User: The target is a DinB-like domain-containing protein from Acidobacteriota.

Target sequence: MKVMSDIPTLLERYRRGAELLAVVLTGVFGEEEEFALAPGKWSIRQIVAHLADAELVGAHRFRQVIAEDDPTLIAYDQDRWTANLDYARRKPKQSLETFRRIRAENYELLKALPETAFARAGNHSERGRVTLGELLEEYAGHAESHARRLQEIREEYKRAKGKK

Starting antibody Fv, with heavy (HC) and light (LC) chains each numbered sequentially: VH: EVQLVQSGAEVKKPGSSVKVSCKASGGTFTDYTISWVRQAPGQGLEWMGGINLMFRIINYAQKFQGRVTITADESTSTAYMELSSLRSEDTAVYYCARRPNLLARTKKNDHSWGQGTLVTVSS VL: NFMLTQPHSVSESPGKTVTISCTRSSGSILVAAVYWYQQRPGSAPTTVIYRDTRRPSGVPDRFSGSIDSSSNSASLTISGLKTEDEADYYCQSSDLLNKYYVFGGGTKLTVL

Computed backbone of the complex, before any changes:
Amino acid sequence: MKVMSDIPTLLERYRRGAELLAVVLTGVFGEEEEFALAPGKWSIRQIVAHLADAELVGAHRFRQVIAEDDPTLIAYDQDRWTANLDYARRKPKQSLETFRRIRAENYELLKALPETAFARAGNHSERGRVTLGELLEEYAGHAESHARRLQEIREEYKRAKGKK
Amino acid sequence: EVQLVQSGAEVKKPGSSVKVSCKASGGTFTDYTISWVRQAPGQGLEWMGGINLMFRIINYAQKFQGRVTITADESTSTAYMELSSLRSEDTAVYYCARRPNLLARTKKNDHSWGQGTLVTVSS
Amino acid sequence: NFMLTQPHSVSESPGKTVTISCTRSSGSILVAAVYWYQQRPGSAPTTVIYRDTRRPSGVPDRFSGSIDSSSNSASLTISGLKTEDEADYYCQSSDLLNKYYVFGGGTKLTVL
């Protein structure tokens, strides 16, 4: 029981990810949505679409690990999804709202669990055995990591436009 | 091919510091967690700490808290471990080891170890 | 913190099968993944099993890992033993959120 005292802190990190992204994306519109740091890198639009779809996959994985015994967690190819699901045409405001709604529902589901439930596990098709606690930490950190990347892109965009 | 290449052996005096480097090739540097593990002569493996490069989270073993500093430089794909206030019992081979994070973009499960860095602490 | 206990040594003949145990002293073996490392004399460790049961590329399928929750232990099984398998073997696990890692004391495998 004492080993799991960090779960409430982790849940709060997960919940705040939507607020963090909303702050970072405040004022993004028009040409800025298409901006990327370099050729081959994802634009702001593509990153936000990715965040929404990753959260959808996470929602399924959380439910599998909570409700089933040793479920198979299917891997996916993020670059193929970005290309073949046409992220370049996604609307960032809609993607952010999708992310926010899914995360809010996932948060309520996870928050209601006893701390012992976070030792429940699934079998990731590429990574092997993964606990619910590990999944939660990865998804909390994933949003934080992309928020930092989005901040970098916005700073570079302002620098490029400020020369005009 | 995934490789971790560490800096060369060092001889240090008690009370000094050592900084060991671990340069990674292959894969995306930030998709990994890098651990630092040491092995004293005739002894087993001892975890010192690690860095989750994706999330920029650093954890230290309690035994080394306050003496060890782990850092990384994404631009050179290099992780570092610095151990201060060296004592003779810090004489060991120091390893870095890499494992992919769960949500890493890479499809390969690249689990690798550096070649080791002998640090000898003597008067 | 917890400890991982391994036998100090095991031995077996070429072609036979050996199993090396790794018992967790507190908390469930299921709270975190178990890794197995092989270290030949004079060499760096290599990973032979990750996340309980998986083999990295290049590790032969005669190496297998398993978990037994009833004995709160993990096991490394090596079938079809070869003289090249003579090495020290370490298990490793962690707390639930991977904030600290613990290695077993190591097992010296002798192939007679």

Reply: However plausible, the structures and binding effects described here are predictions, not measurements.

User: The first step pairs LC R to K at position 54 with LC N to G at position 98. What happens?

Reply: Computed binding goes down sharply. LC R54, in CDR-L2, hydrogen bonds to the backbone of target H124 and S125, while LC N98, in CDR-L3, bonds to target E134. The variant cannot be placed reliably on the target, and neither mutation can be singled out. The start remains the running best.

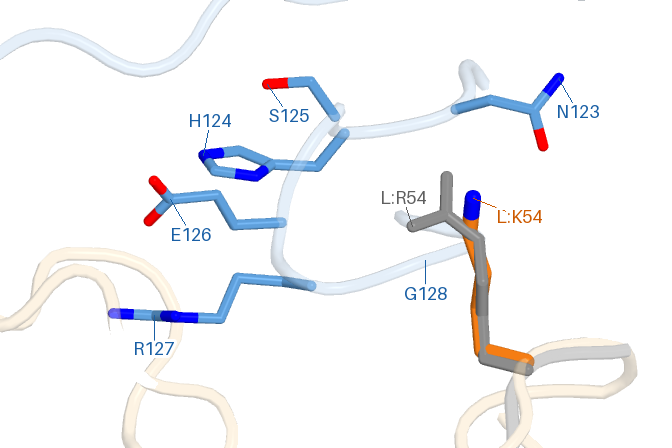
LC R to K at position 54 near target H124, S125 and G128, with the old side chain gray, the new one orange and target residues blue. Throughout, dashed lines are the polar contacts of just the one model drawn; the text follows the consensus of the predictions, so the two can differ.

User: What about HC K to Q at position 107 with LC L to V at position 97?

Reply: The modelled interaction gets weaker, so both are dropped. In CDR-H3, glutamine loses the lysine's salt bridge to target E126 and its contact with D77. In CDR-L3, the shorter valine still reaches target D6 and L10, but not I7 or G133. Contacts around target R127 also rearrange, and either mutation could be responsible.

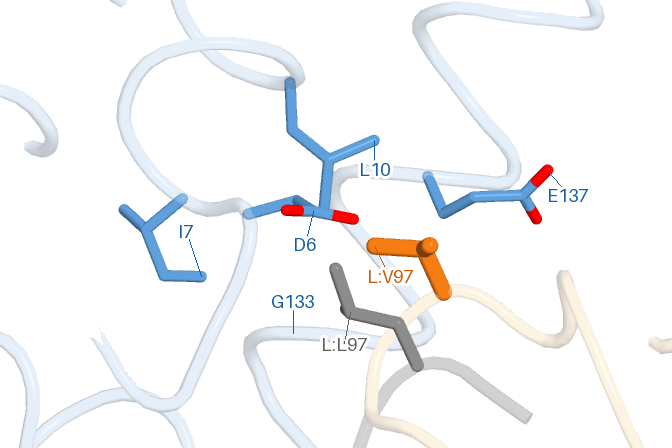
LC L to V at position 97, beside target D6, I7, L10 and G133.

User: And LC R to L at position 51?

Reply: This is predicted to destabilize the complex greatly. The CDR-L2 arginine lies against target G128, hydrogen bonds to the R129 backbone and forms a salt bridge with E134. Leucine's side chain can make neither polar interaction, which may explain why no dependable bound arrangement emerges. Arginine stays.

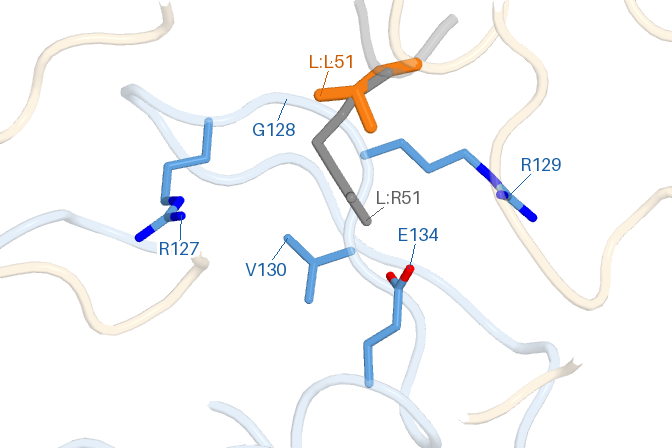
LC R to L at position 51, near target G128, R129 and E134.

User: What does LC N to G at position 98 do alone?

Reply: Computed binding falls steeply. Glycine removes the amide that bonds to target E134 and may also loosen the loop, and the antibody's placement becomes uncertain. This mutation is enough to produce a loss like the first step's, leaving the effect of lysine at LC position 54 unknown. The running best is unchanged.

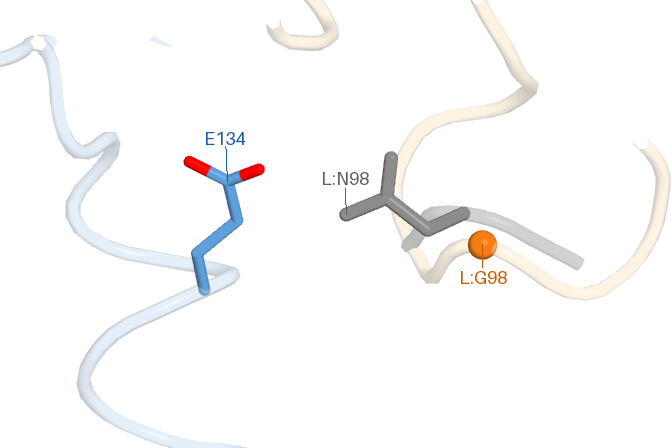
LC N to G at position 98, with target E134.

User: How does HC N to L at position 101 fare?

Reply: It is predicted to stabilize the complex and joins the running best. This CDR-H3 residue keeps its backbone hydrogen bond to target R127 and now also rests against E138. Glutamate has a nonpolar stretch below its charged tip, and leucine plausibly helps by covering it.

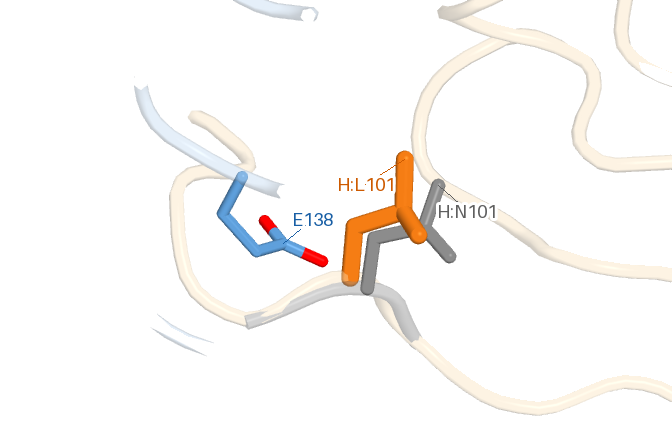
HC N to L at position 101, with target E138.

User: Next is LC A to G at position 32.

Reply: The modelled interaction gets stronger, and the mutation is carried forward. The CDR-L1 alanine only grazes target R129, glycine makes no lasting contact, and LC L97 loses its contact with target D6. These changes do not explain the gain, though glycine might let the loop settle more comfortably.

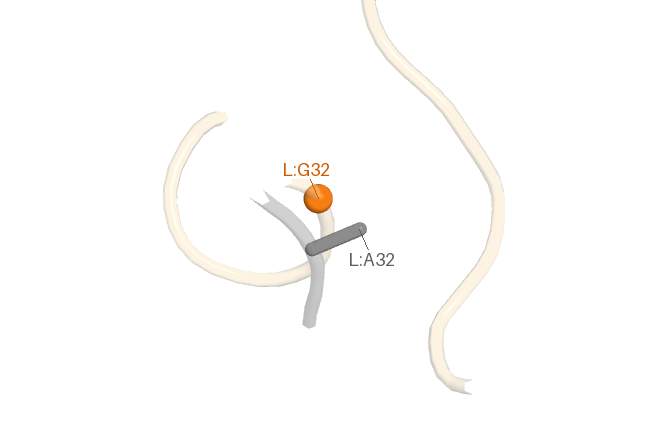
LC A to G at position 32, with no target residue close enough to draw.

User: What comes of HC L to D at position 53 plus HC L to D at position 102?

Reply: The pair is predicted to destabilize the complex severely and is discarded. HC L53, in CDR-H2, has no persistent target contact, whereas HC L102, in CDR-H3, nestles among target H124, R127, V130, L135 and E138. The variant has no reliable placement. Burying a carboxylate beside target E138 is a likely cost, but this step cannot separate the mutations.

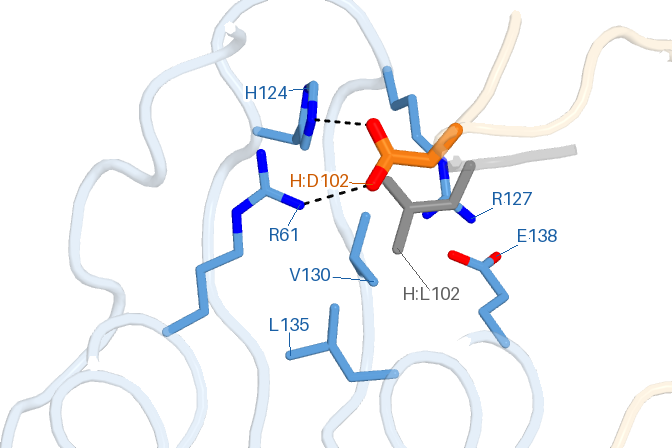
HC L to D at position 102, among target H124, R127, V130, L135 and E138.

User: And HC F to S at position 55 with HC R to P at position 56?

Reply: Computed binding goes up, and both CDR-H2 mutations enter the running best. Serine gives up phenylalanine's contacts with target E138 and G141, while the position gains a backbone hydrogen bond to target R148. Proline only brushes that arginine and removes a positive charge that sat close to it. HC M54 also gains contact with target H142, and HC R105 with target Q78. Relief of charge repulsion is a reasonable inference, although the credit belongs to the pair.

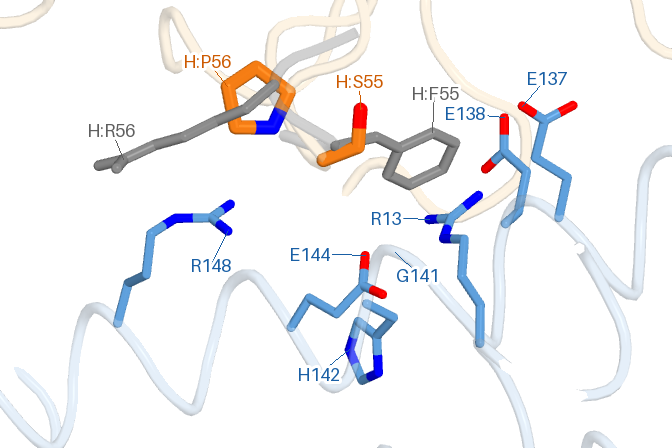
HC F to S at position 55 and R to P at position 56, near target E138, G141 and R148.

User: What does HC P to A at position 100 do?

Reply: Computed binding stays about level. Either residue at this CDR-H3 position only skims target R127, suggesting that the proline ring adds little to the interface. The running best keeps proline.

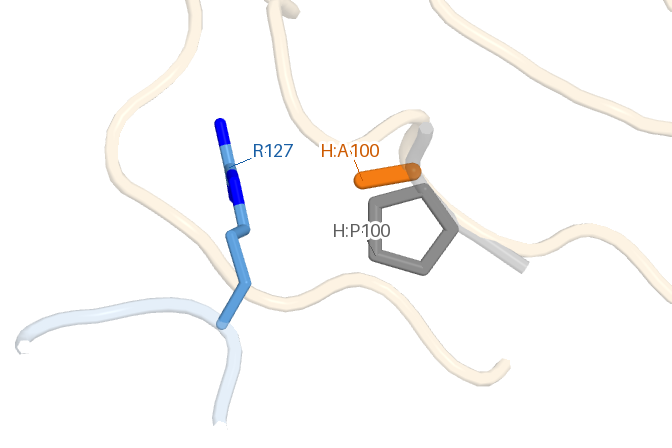
HC P to A at position 100, beside target R127.

User: How about LC Y to F at position 100?

Reply: The modelled interaction is essentially unchanged, and tyrosine stays. Neither ring at this CDR-L3 position holds a contact with the target, so the hydroxyl seems dispensable. HC M54 picks up a contact with target S145, without evident benefit.

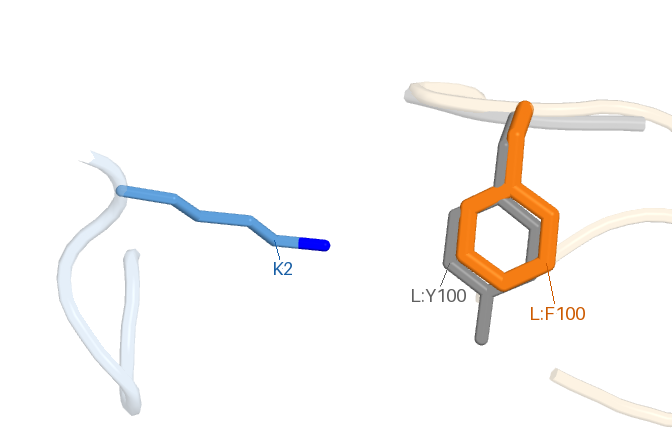
LC Y to F at position 100, with target K2.

User: Suppose HC L to Q at position 102 comes with HC R to Y at position 105.

Reply: Together they are predicted to destabilize the complex, and neither is kept. Glutamine retains contact with target V130 and E138 but loses R127 and E134. Further along CDR-H3, tyrosine lies against target Y76, replacing arginine's contacts with W42 and Q78 and its salt bridge to D79. HC L103 also lets go of target Q78 and H142. Either mutation could contribute.

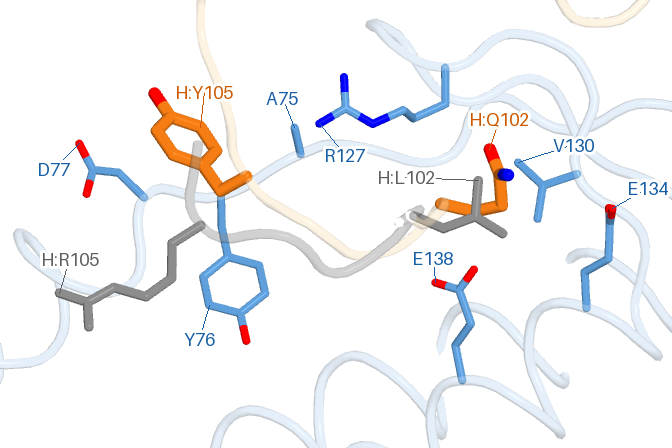
HC L to Q at position 102 and R to Y at position 105, near target Y76, V130 and E138.

User: What about HC L to N at position 102 by itself?

Reply: Computed binding goes down, so leucine remains. Asparagine adds a side-chain hydrogen bond to target E138 and a backbone one to R127, yet it no longer packs against R127 or E134, and HC L103 loses target H142. The extra hydrogen bonds apparently cannot make up for leucine's nonpolar fit, perhaps because an amide must shed water to form them.

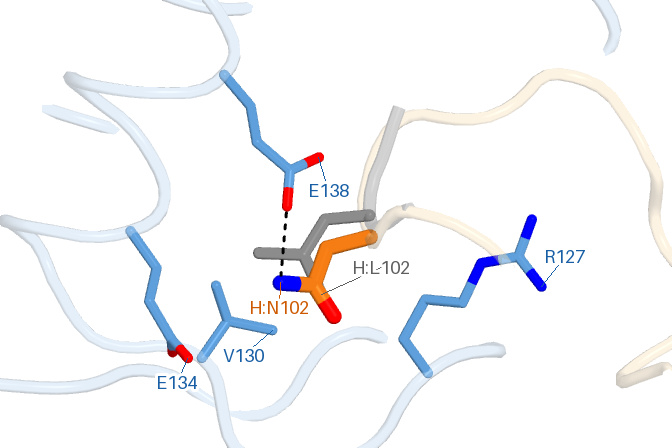
HC L to N at position 102, among target R127, V130, E134 and E138.

User: The next step combines HC I to K at position 57 with LC R to N at position 51.

Reply: The modelled interaction gets much weaker, and the pair is set aside. HC position 57, in CDR-H2, stays at the fringe of target R13 and E137. LC N51 engages target R127 in place of G128 and R129, and the E134 salt bridge disappears. LC Y50 and D52 gain contacts, but HC A104 and T106 lose backbone bonds to target R127. Given the earlier leucine result, losing arginine's reach and charge is the likelier cause, though it is not isolated here.

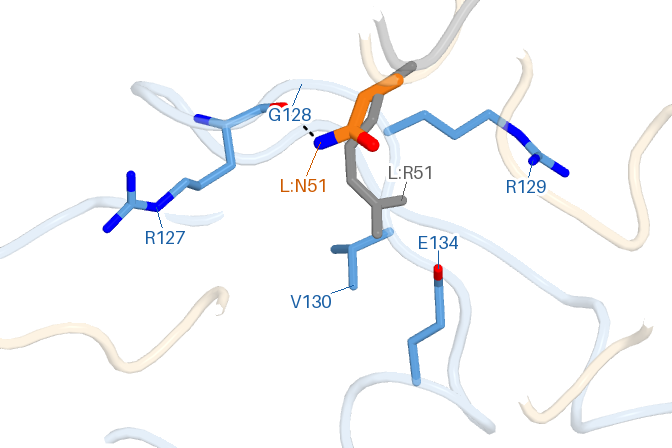
LC R to N at position 51, near target R127, G128, R129 and E134.

User: And LC L to F at position 96?

Reply: Predicted stability hardly moves. The CDR-L3 ring keeps contact with target F118 and A119, adds V3 and I7, and loses T131. This largely nonpolar patch seems to accept either hydrophobic side chain, and the running best retains leucine.

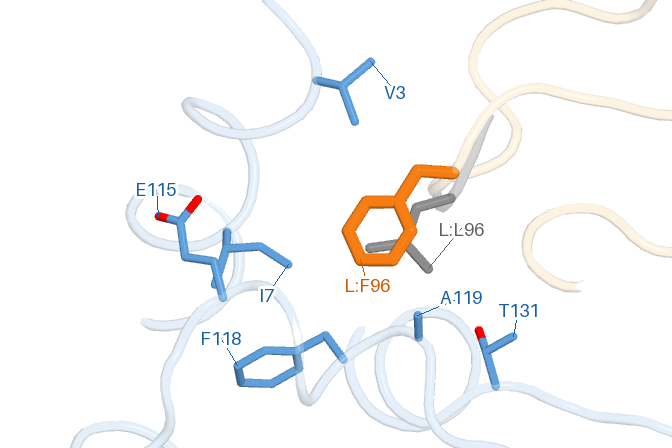
LC L to F at position 96, beside target V3, I7, F118 and A119.

User: What happens with HC R to P at position 105?

Reply: Computed binding holds roughly steady, and the mutation is not adopted. Proline makes only glancing contact with target Q78 and R127, giving up W42 and the D79 salt bridge. HC L103 and K108 lose backbone bonds too. The contacts do not explain why these losses cost so little.

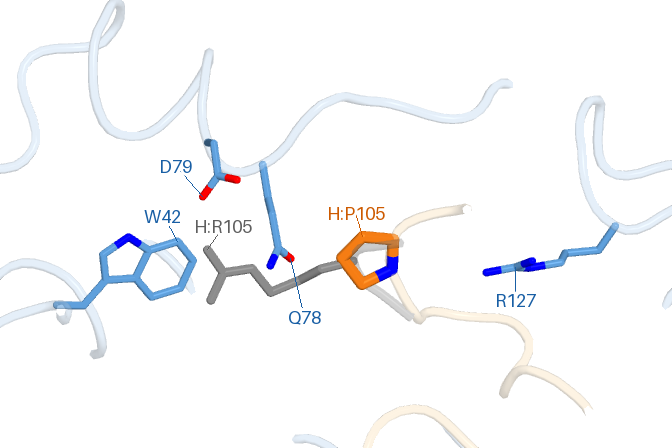
HC R to P at position 105, near target W42, Q78, D79 and R127.

User: And HC R to N at position 105?

Reply: The modelled interaction is about as strong as before, so arginine stays. Asparagine touches target Q78 and hydrogen bonds to D79 in place of the salt bridge, while LC Y50 gains contacts with target E126 and R127. Taken with the proline result, this suggests that a positive charge is optional here.

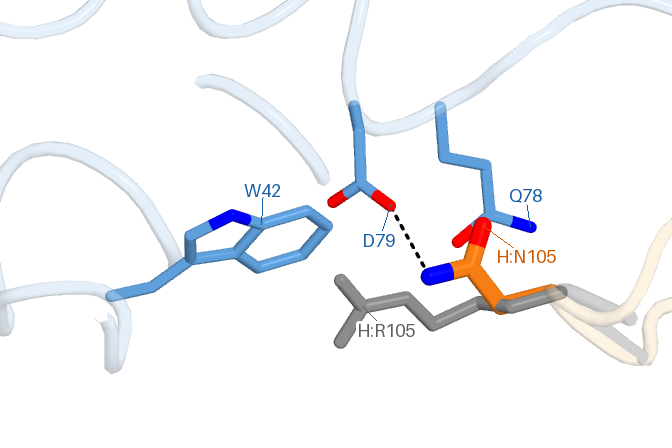
HC R to N at position 105, with target W42, Q78 and D79.

User: What about HC L to K at position 102?

Reply: It is predicted to destabilize the complex greatly and is not kept. Leucine sits against target R127, V130, E134 and E138, whereas lysine yields no trustworthy bound structure. The glutamates might seem to invite a positive charge, but every polar or charged replacement tried accompanies a loss, suggesting that the site prefers nonpolar packing.

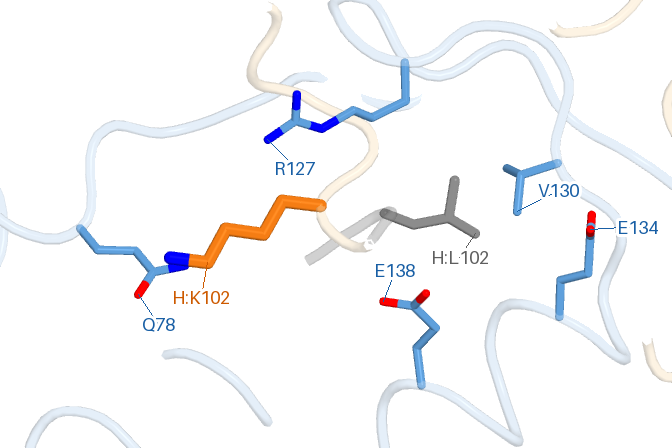
HC L to K at position 102, laid onto the earlier design's pose among target R127, V130, E134 and E138.

User: Which design is best overall?

Reply: It carries HC F to S at position 55, HC R to P at position 56, HC N to L at position 101 and LC A to G at position 32. Its modelled interaction is much stronger than the start's, and its interface is predicted with confidence.

Final sequence: VH: EVQLVQSGAEVKKPGSSVKVSCKASGGTFTDYTISWVRQAPGQGLEWMGGINLMSPIINYAQKFQGRVTITADESTSTAYMELSSLRSEDTAVYYCARRPLLLARTKKNDHSWGQGTLVTVSS VL: NFMLTQPHSVSESPGKTVTISCTRSSGSILVGAVYWYQQRPGSAPTTVIYRDTRRPSGVPDRFSGSIDSSSNSASLTISGLKTEDEADYYCQSSDLLNKYYVFGGGTKLTVL

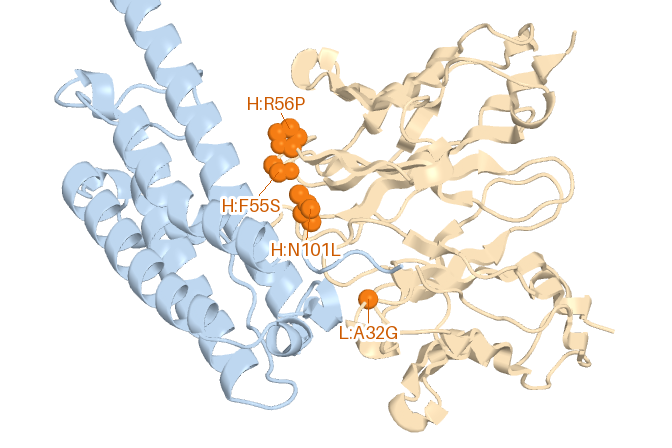
The whole final complex, with the target pale blue, the binder pale orange and side chains that differ from the start as orange spheres.

User: What does this target want from a binder?

Reply: The predictions favor a nonpolar stretch of CDR-H3 against target E138, with leucine at HC positions 101 and 102 and the latter also covering target V130. HC L103 extends this patch to target Y139 and H142, and the loop's backbone bonds to target R127, though neither feature is tested separately. Beside it, they favor polar partners for target E134: a long, positive arginine at LC position 51 and asparagine's amide at LC position 98.

HC S55 and P56 are favored as a pair near target R148, as is glycine at LC position 32. HC K107 and LC L97 are worth keeping, since changing them together lowers computed binding. There is more freedom at HC positions 100 and 105 and LC positions 96 and 100.

The predictions argue against polar or charged side chains at HC position 102, against removing the partners of target E134 and, more tentatively, against placing positive charge beside target R148.